# Reading a nanobody interface: mutations against a DUF1737 domain

The target is a DUF1737 domain-containing protein from Methylopila. The surface to be covered is small and strikingly basic. Along one strand run R5, L6, L7, T8, G9 and P10. Beside it, a helix presents A14, K17, R18 and K25. A second strand region adds D38, Q42, T43 and I45, with V40 and R41 in the adjoining loop. K64 and S66 sit at the edge. A binder therefore meets several positive charges, a few small greasy spots and some exposed strand backbone.

Target sequence: MKLYRLLTGPDDSAFCKRVSGALSKGWALAGSPSLTYDPVRQTVIAAQAVTKEVPDVEFSDEIKLSDW

The binder is a nanobody, a single antibody domain that reaches its target mainly through three loops, CDR1, CDR2 and CDR3. Residues are numbered sequentially along the chain, not by an antibody scheme.

Starting binder: DVQLVESGGGSVQAGGSLRLSCAASGRIDDDSAMAWFRQAPGKEREFVVAIEWADEVTSYADSVKGRFTISVDNAKDTVYLQMNSLKPEDTAVYYCAAGIGISTRPRVYEYWGLGTQVTVSS

The predicted pose of the binder on its target:
């Protein structure tokens, strides 16, 4: 199966650690990151899509993406 | 809506340990972060530590690195703060917070507990 995650969070080093952690688990970057300004929180929110191929496993609604 | 309830505060001598808990009621998104802030009398609320809920990525203030450890229990929707080697400078009201991601800025956190007092005597 092919899995998809859209990682989101404030634009800082913690977000980079999340993306790096996903890469270390075998996730691949899917497209360029997106940035937007949240005026209520007065902070930039980053988003980065990642995908992962997991052969011989069927997708189900019970899959928790952070476990992979 | 999320409600946060802190517990585990108290008085301890310098060098001692305490473990704080923050129980969350309501739904916590996988991309959410939980954080501890603290406020001493006459000072602004300062960042202590945060953890991203799903991937357990952490960020610690320099003043607490190596002494404090944050962890999560997904089954109980609870965040813990193990505080070791406590110093009088750690005396403050400790607040649990929840928000859209890890940040040192209080404004990022939408939900706050009422706080628990930690007192460290020399």
């Amino acid at each position: 199966m092919k899995l998809y995650r859209l990682l989101t969070g404030p634009d800082d080093s913690a977000f980079c650690k999340r993306v790096s952690g996903a890469l270390s688990k075998g996730w691949a970057l899917a497209g360029s990151p997106s940035l937007t300004y949240d005026p209520v929180r007065q902070t930039v929110i980053a988003a980065q899509a990642v995908t992962k191929e997991v052969p011989d496993v069927e997708f189900s609604d019970e899959i928790k993406l952070s476990d992979w | 809506d999320v409600q946060l309830v802190e517990s585990g505060g108290g008085s301890v001598q310098a060098g001692g340990s305490l473990r704080l808990s923050c129980a969350a009621s309501g739904r916590i998104d996988d991309d959410s972060a939980m954080a501890w802030f603290r406020q001493a009398p006459g000072k602004e609320r300062e960042f202590v530590v945060a953890i991203e809920w799903a991937d357990e990525v952490t960020s610690y203030a320099d003043s607490v690195k190596g002494r404090f450890t944050i962890s999560v229990d997904n089954a109980k929707d609870t965040v813990y703060l193990q505080m070791n080697s406590l110093k009088p400078e750690d005396t403050a009201v400790y607040y649990c917070a929840a928000g859209i991601g890890i940040s040192t800025r209080p404004r990022v956190y939408e939900y706050w507990g009422l706080g628990t007092q930690v007192t460290v005597s020399s």

All structures and all changes in binding described here are computed, not measured in a laboratory. For the starting design, the model offers no placement on the target that can be trusted. While it remains the reference, explanations rest on general chemistry rather than on observed contacts.

## Design 1: D55S

The mutation D55S, in CDR2, gives lower predicted affinity than the starting design, which stays the best design so far. Neither D55 nor S55 has a reliably placed contact. Serine is small and polar but uncharged, so a likely reason is the loss of a negative charge that could suit this basic surface.

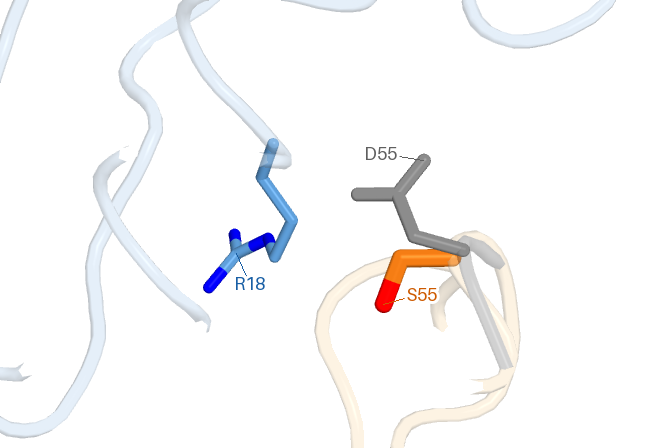
Close-up of D55S near target residue R18, with the old binder laid onto the new pose; the old side chain is gray, the new one orange and the target blue. Each close-up shows one of several predicted models, with close polar atoms joined by dashes; some don't hold up in repeat predictions, and the text doesn't count them.

## Design 2: E52D + R105A + R107Q + E110A

This design combines E52D in CDR2 with R105A, R107Q and E110A in CDR3, and it scores below the starting design, which is kept. No contacts can be read with confidence before or after. E52D keeps its acid on a shorter side chain, while E110A removes one. Losing that charge may hurt near the target's arginines, but four mutations arrive together and none can be blamed alone.

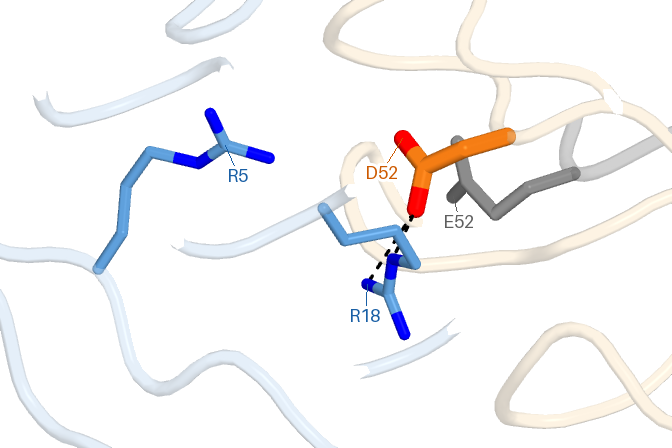
Close-up of E52D with target residues R5 and R18.

## Design 3: E52W + T58D + G101M + R107T

Here E52W and T58D change CDR2, while G101M and R107T change CDR3. The modelled interaction gets weaker, and the starting design remains the reference. The pose is again too uncertain to assign contacts. The set removes one acid and adds another, and it puts large side chains at 52 and 101. Crowding from that added bulk is one possible reason, though the group cannot be separated.

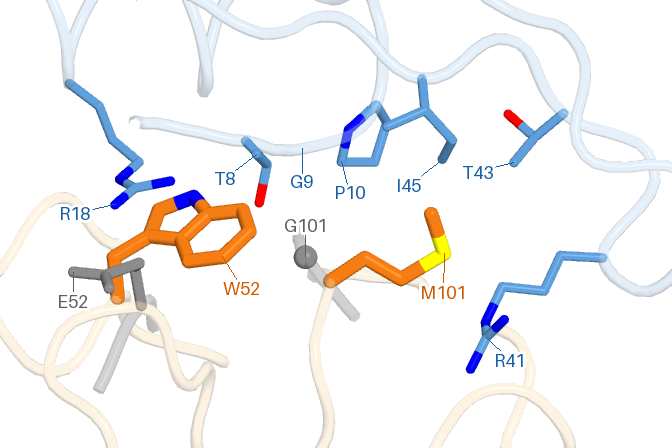
Close-up of E52W and G101M with target residues including T8, P10, R18, R41 and I45.

## Design 4: V57I + T58Q + I100V + V108G

With V57I and T58Q in CDR2 and I100V and V108G in CDR3, predicted affinity is lower, so nothing is carried forward. No trustworthy contacts exist for either version. I100V and V108G both trim greasy side chains, which may leave less nonpolar surface to bury. V57I does the reverse, adding a little, and its own effect is hidden within the group.

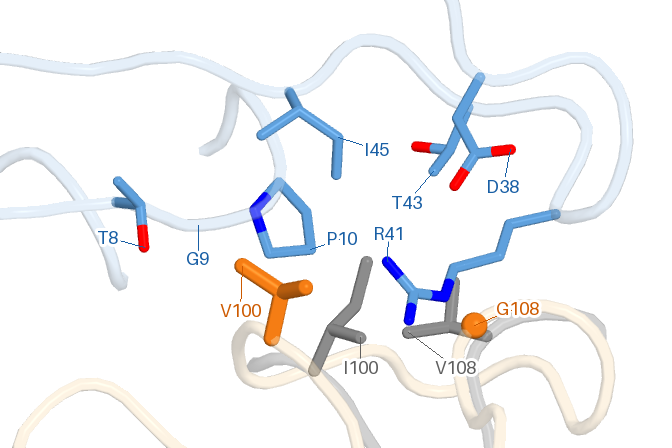
Close-up of I100V and V108G with target residues including P10, D38, R41, T43 and I45.

## Design 5: V57Y

V57Y, a single mutation in CDR2, is expected to reduce affinity, and the starting design stands. Valine is compact and greasy; tyrosine is much larger, aromatic and carries a hydroxyl. The model places neither securely, so the reason is only an inference: the ring may be too bulky for this position.

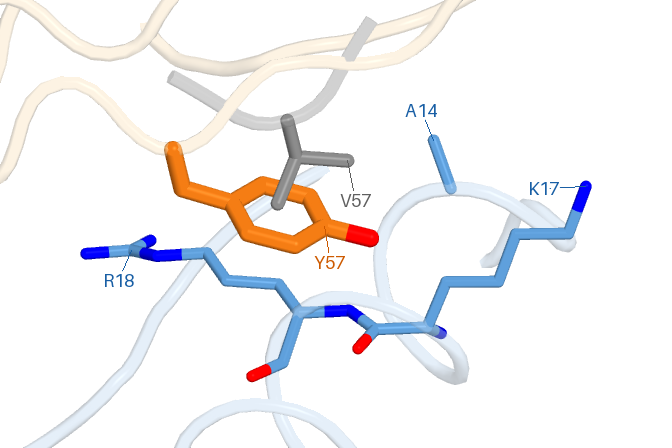
Close-up of V57Y with target residues A14, K17 and R18.

## Design 6: M34F + E52F + R107L + V108A

This design joins M34F in CDR1, E52F in CDR2, and R107L and V108A in CDR3. It brings a predicted loss, and none of the four is kept. Contacts are unresolved on both sides of the comparison. E52F exchanges an acid for a greasy ring, a doubtful trade on a basic surface. That may contribute, but M34F, R107L and V108A cannot be judged individually from this result.

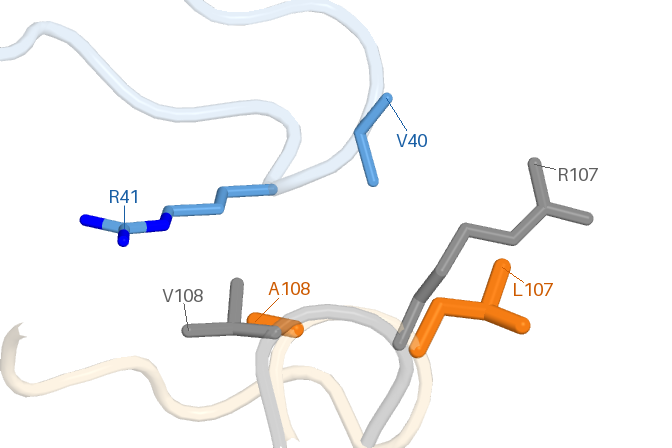
Close-up of R107L and V108A with target residues V40 and R41, the old binder laid onto the new pose.

## Design 7: D31Y

D31Y, in CDR1, scores below the starting design, which is retained. An acidic side chain becomes a large aromatic one, and neither has a dependable position on the target. The missing negative charge, the extra bulk, or both could account for the loss.

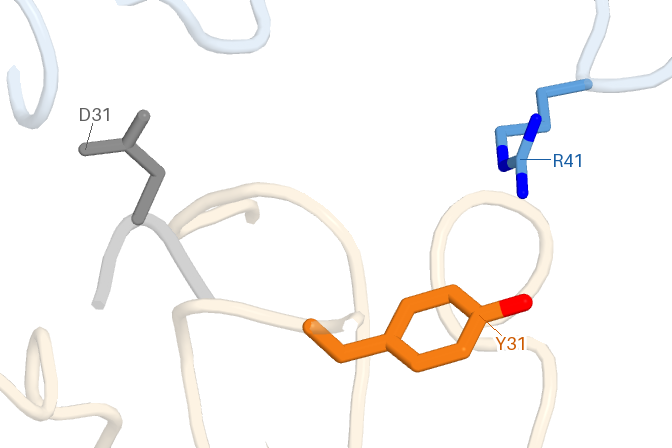
Close-up of D31Y with target residue R41, the old binder laid onto the new pose.

## Design 8: G101S

For G101S, in CDR3, predicted affinity is lower, and the glycine stays. Glycine has no side chain and gives a loop unusual freedom; serine adds a small polar group and restricts the backbone. With no confident contacts to consult, reduced loop flexibility is a reasonable guess.

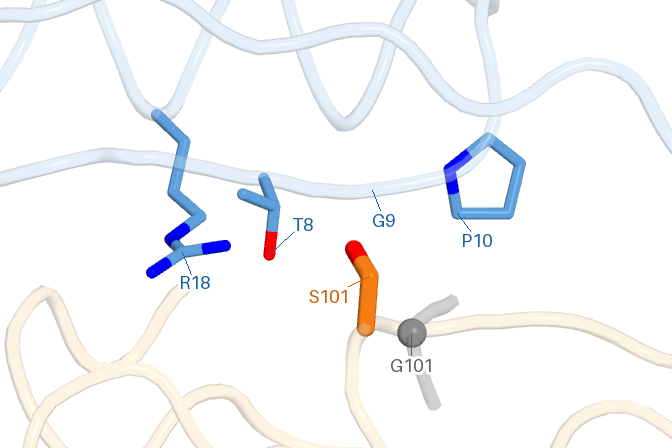
Close-up of G101S with target residues T8, G9, P10 and R18.

## Design 9: I100L

I100L, also in CDR3, makes the modelled interaction weaker, so I100 is kept. The two side chains have the same atoms in a different arrangement: isoleucine branches close to the backbone, leucine farther out. No reliable contacts show the consequence, but a difference in shape is the only obvious chemical change.

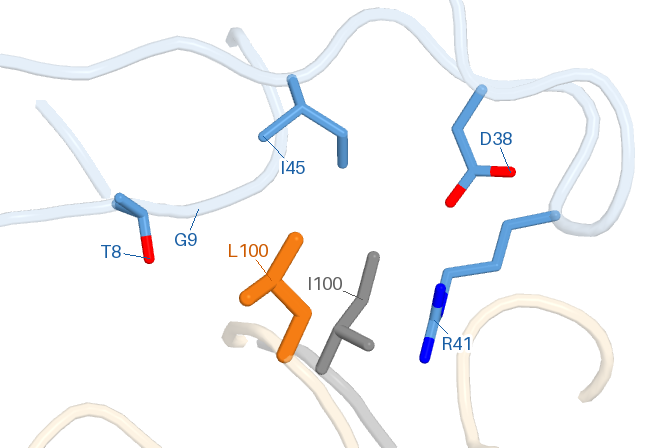
Close-up of I100L with target residues T8, G9, D38, R41 and I45.

## Design 10: S32T + V57I + R107L + E110D

S32T in CDR1, V57I in CDR2, and R107L and E110D in CDR3 together give a predicted gain. All four are carried forward in the new best design so far.

This design also has contacts that can be read. I57 rests against K17 and R18 on the target helix, L107 lies against R41 and Q42, and D110 forms a salt bridge with R41. T32 has no steady contact with the target. A plausible reason is a better match at R41, where an arginine has left the binder and an acid remains. The gain still belongs to the group, not to any one mutation.

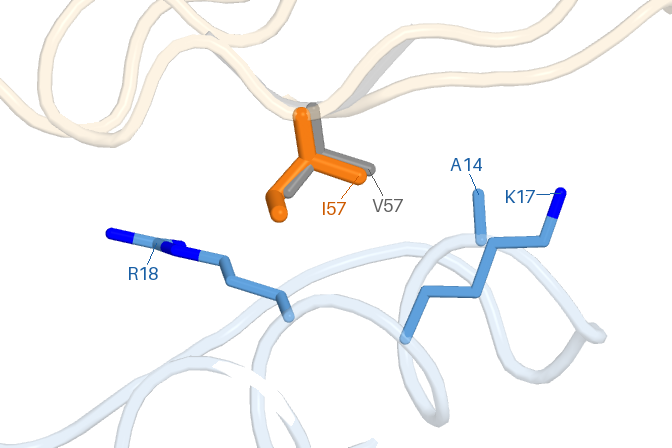
Close-up of V57I with target residues A14, K17 and R18.

## Design 11: D110Y

D110Y, in CDR3, scores far below the best design so far, and D110 is kept. Before the change, D110 makes a salt bridge with the target's R41. Afterward, the model no longer places Y110 with confidence. Tyrosine is neutral and cannot replace that charge pairing, which probably explains much of the large loss.

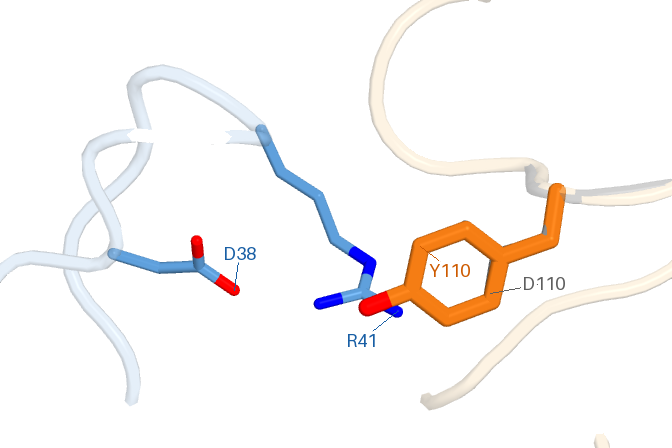
Close-up of D110Y with target residues D38 and R41, the variant laid onto the earlier design's pose.

## Design 12: D30S + D55S + I57T + I100F

D30S in CDR1, D55S and I57T in CDR2, and I100F in CDR3 produce a large predicted loss, and all four are dropped. In the reference, D55 forms salt bridges with R5 and R18, I57 lies against K17 and R18, and I100 covers part of R41 and I45. D30 only grazes R18 and K64. None of the replacements has a trustworthy contact. Losing two acids beside a basic patch is a likely factor, although the mutations are not tested separately here.

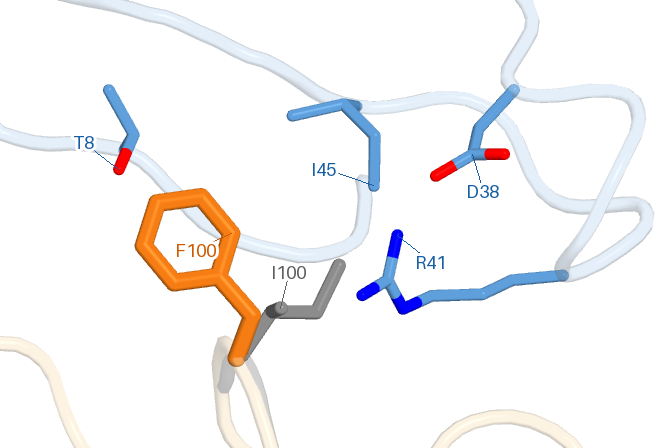
Close-up of I100F with target residues T8, D38, R41 and I45, the variant laid onto the earlier design's pose.

## Design 13: D31N

D31N, in CDR1, is expected to enhance affinity by a large margin and becomes the best design so far. The old D31 has a salt bridge with R18. The side chain of N31 instead hydrogen-bonds to the backbone of L6 and T8 and to the side chains of T8 and R18, and it also sits against T8.

Neighboring D30 now forms salt bridges with R5 and R18, and its backbone hydrogen-bonds to R18. One contact disappears, that of S103 with P10. The neutral amide seems to suit this polar stretch of strand, while D30 still supplies charge for R18.

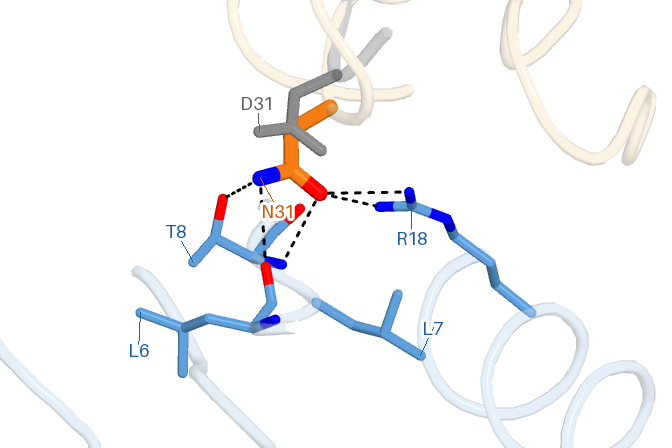
Close-up of D31N with target residues L6, L7, T8 and R18.

## Design 14: M34F

M34F, in CDR1, brings a further predicted gain and is carried forward. Neither M34 nor F34 has a steady contact with the target, so the contacts do not explain the result. The aromatic ring may help support the binder's own loops from within, but that is only an inference.

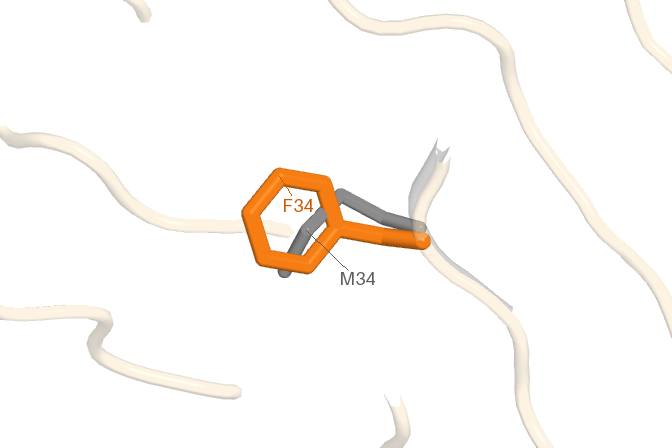
Close-up of M34F, where no target residue is close enough to be drawn.

## Design 15: N31E + G101I + I102L + L107F

N31E in CDR1 is combined with G101I, I102L and L107F in CDR3. Predicted affinity is far lower, and the best design so far is unchanged. At the start of this comparison, N31 holds its hydrogen bonds along the target strand, I102 covers A14, L107 lies against R41 and Q42, and G101 just brushes P10. No replacement is placed confidently. Glutamate is longer than asparagine and charged, so it may not reproduce the amide's bonds; the other three mutations could matter as well.

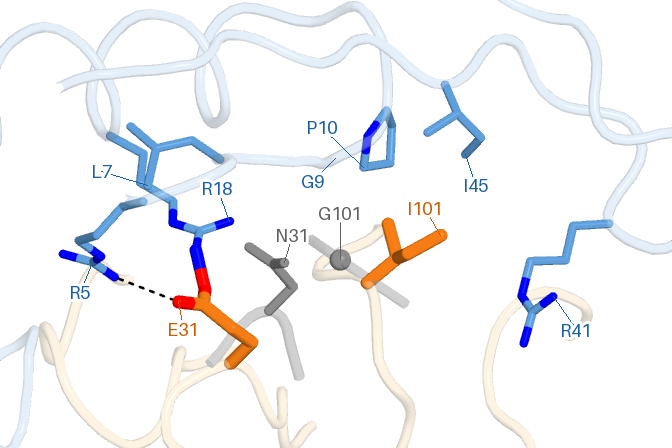
Close-up of N31E and G101I with target residues including R5, G9, P10, R18 and R41.

## Design 16: D55S

D55S returns, now alone on the improved background, and again the modelled interaction gets weaker, this time by a large amount. D55 stays. It has salt bridges with R5 and R18; S55 keeps only a packing contact with R18. D30 also loses its salt bridge and backbone hydrogen bond to R18. Serine's lack of charge is the simplest explanation.

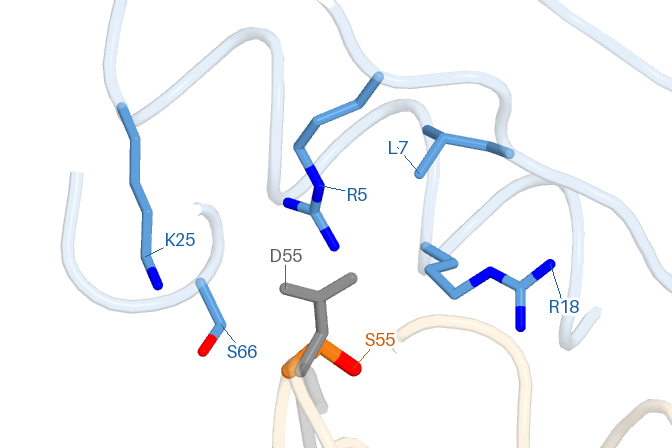
Close-up of D55S with target residues R5, L7, R18, K25 and S66.

## Design 17: D55Y

D55Y carries a large predicted loss, so D55 is retained. Y55 actually touches more of the target: it hydrogen-bonds to R5 and spreads over R5, R18, G21, A22 and K25. N31 also gains packing against R18. Yet the salt bridges from D55 to R5 and R18 are gone, as is the one from D30 to R18. Here, broader contact does not seem to make up for lost charge pairing.

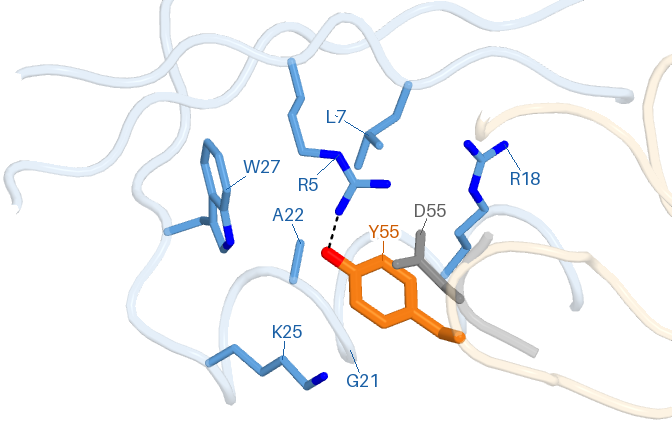
Close-up of D55Y with target residues including R5, R18, G21, A22 and K25.

## The overall best design

The best design overall is Design 14, which carries D31N, S32T, M34F, V57I, R107L and E110D. It scores far above the starting design, although its predicted pose is held with only moderate confidence.

Final binder: DVQLVESGGGSVQAGGSLRLSCAASGRIDDNTAFAWFRQAPGKEREFVVAIEWADEITSYADSVKGRFTISVDNAKDTVYLQMNSLKPEDTAVYYCAAGIGISTRPLVYDYWGLGTQVTVSS

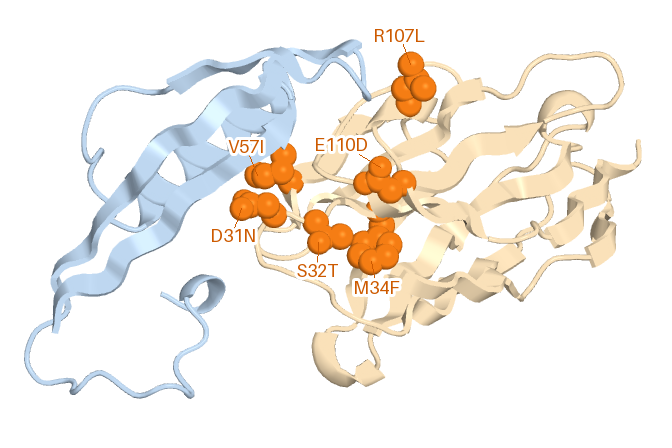
The whole final complex, with the target in pale blue, the binder in pale orange and the side chains that differ from the start as orange spheres.

## What this target wants from a binder

The predictions favor acids facing the target's arginines. D55 is the clearest case: serine and tyrosine each lose when tested alone, and serine does so on two backgrounds. D30 shares R5 and R18 with it, but its replacement is tested only in a group. E52 also pairs with R18, and every group that changes it scores lower, which is suggestive rather than conclusive.

At R41, the predictions favor a negative charge at position 110. Tyrosine there brings a large loss by itself. The shift from glutamate to aspartate arrives within a winning group, so its own value is unproven. L107 adds greasy contact beside R41 and Q42, also without an isolated test. The side chain of R105 hydrogen-bonds to the backbone of R41 and Q42, a reminder that a positive residue can still be useful here.

Position 31 favors asparagine, a compact neutral amide that bonds along the L6 to T8 strand. Aspartate and tyrosine both score lower in single comparisons, and glutamate appears only in a losing group.

The greasy contacts call for modest, well-shaped side chains. Position 57 suits valine or isoleucine against K17 and R18 better than tyrosine. I100, against R41 and I45, is preferred to leucine. I102 on A14 and V108 on P10 complete this layer, with less direct evidence. G101 is best left alone, since even serine is predicted to cost affinity. F34 helps without touching the target, for reasons the contacts do not reveal.

What to avoid, then, is giving up an acid near R5, R18 or R41 in exchange for size or extra contact.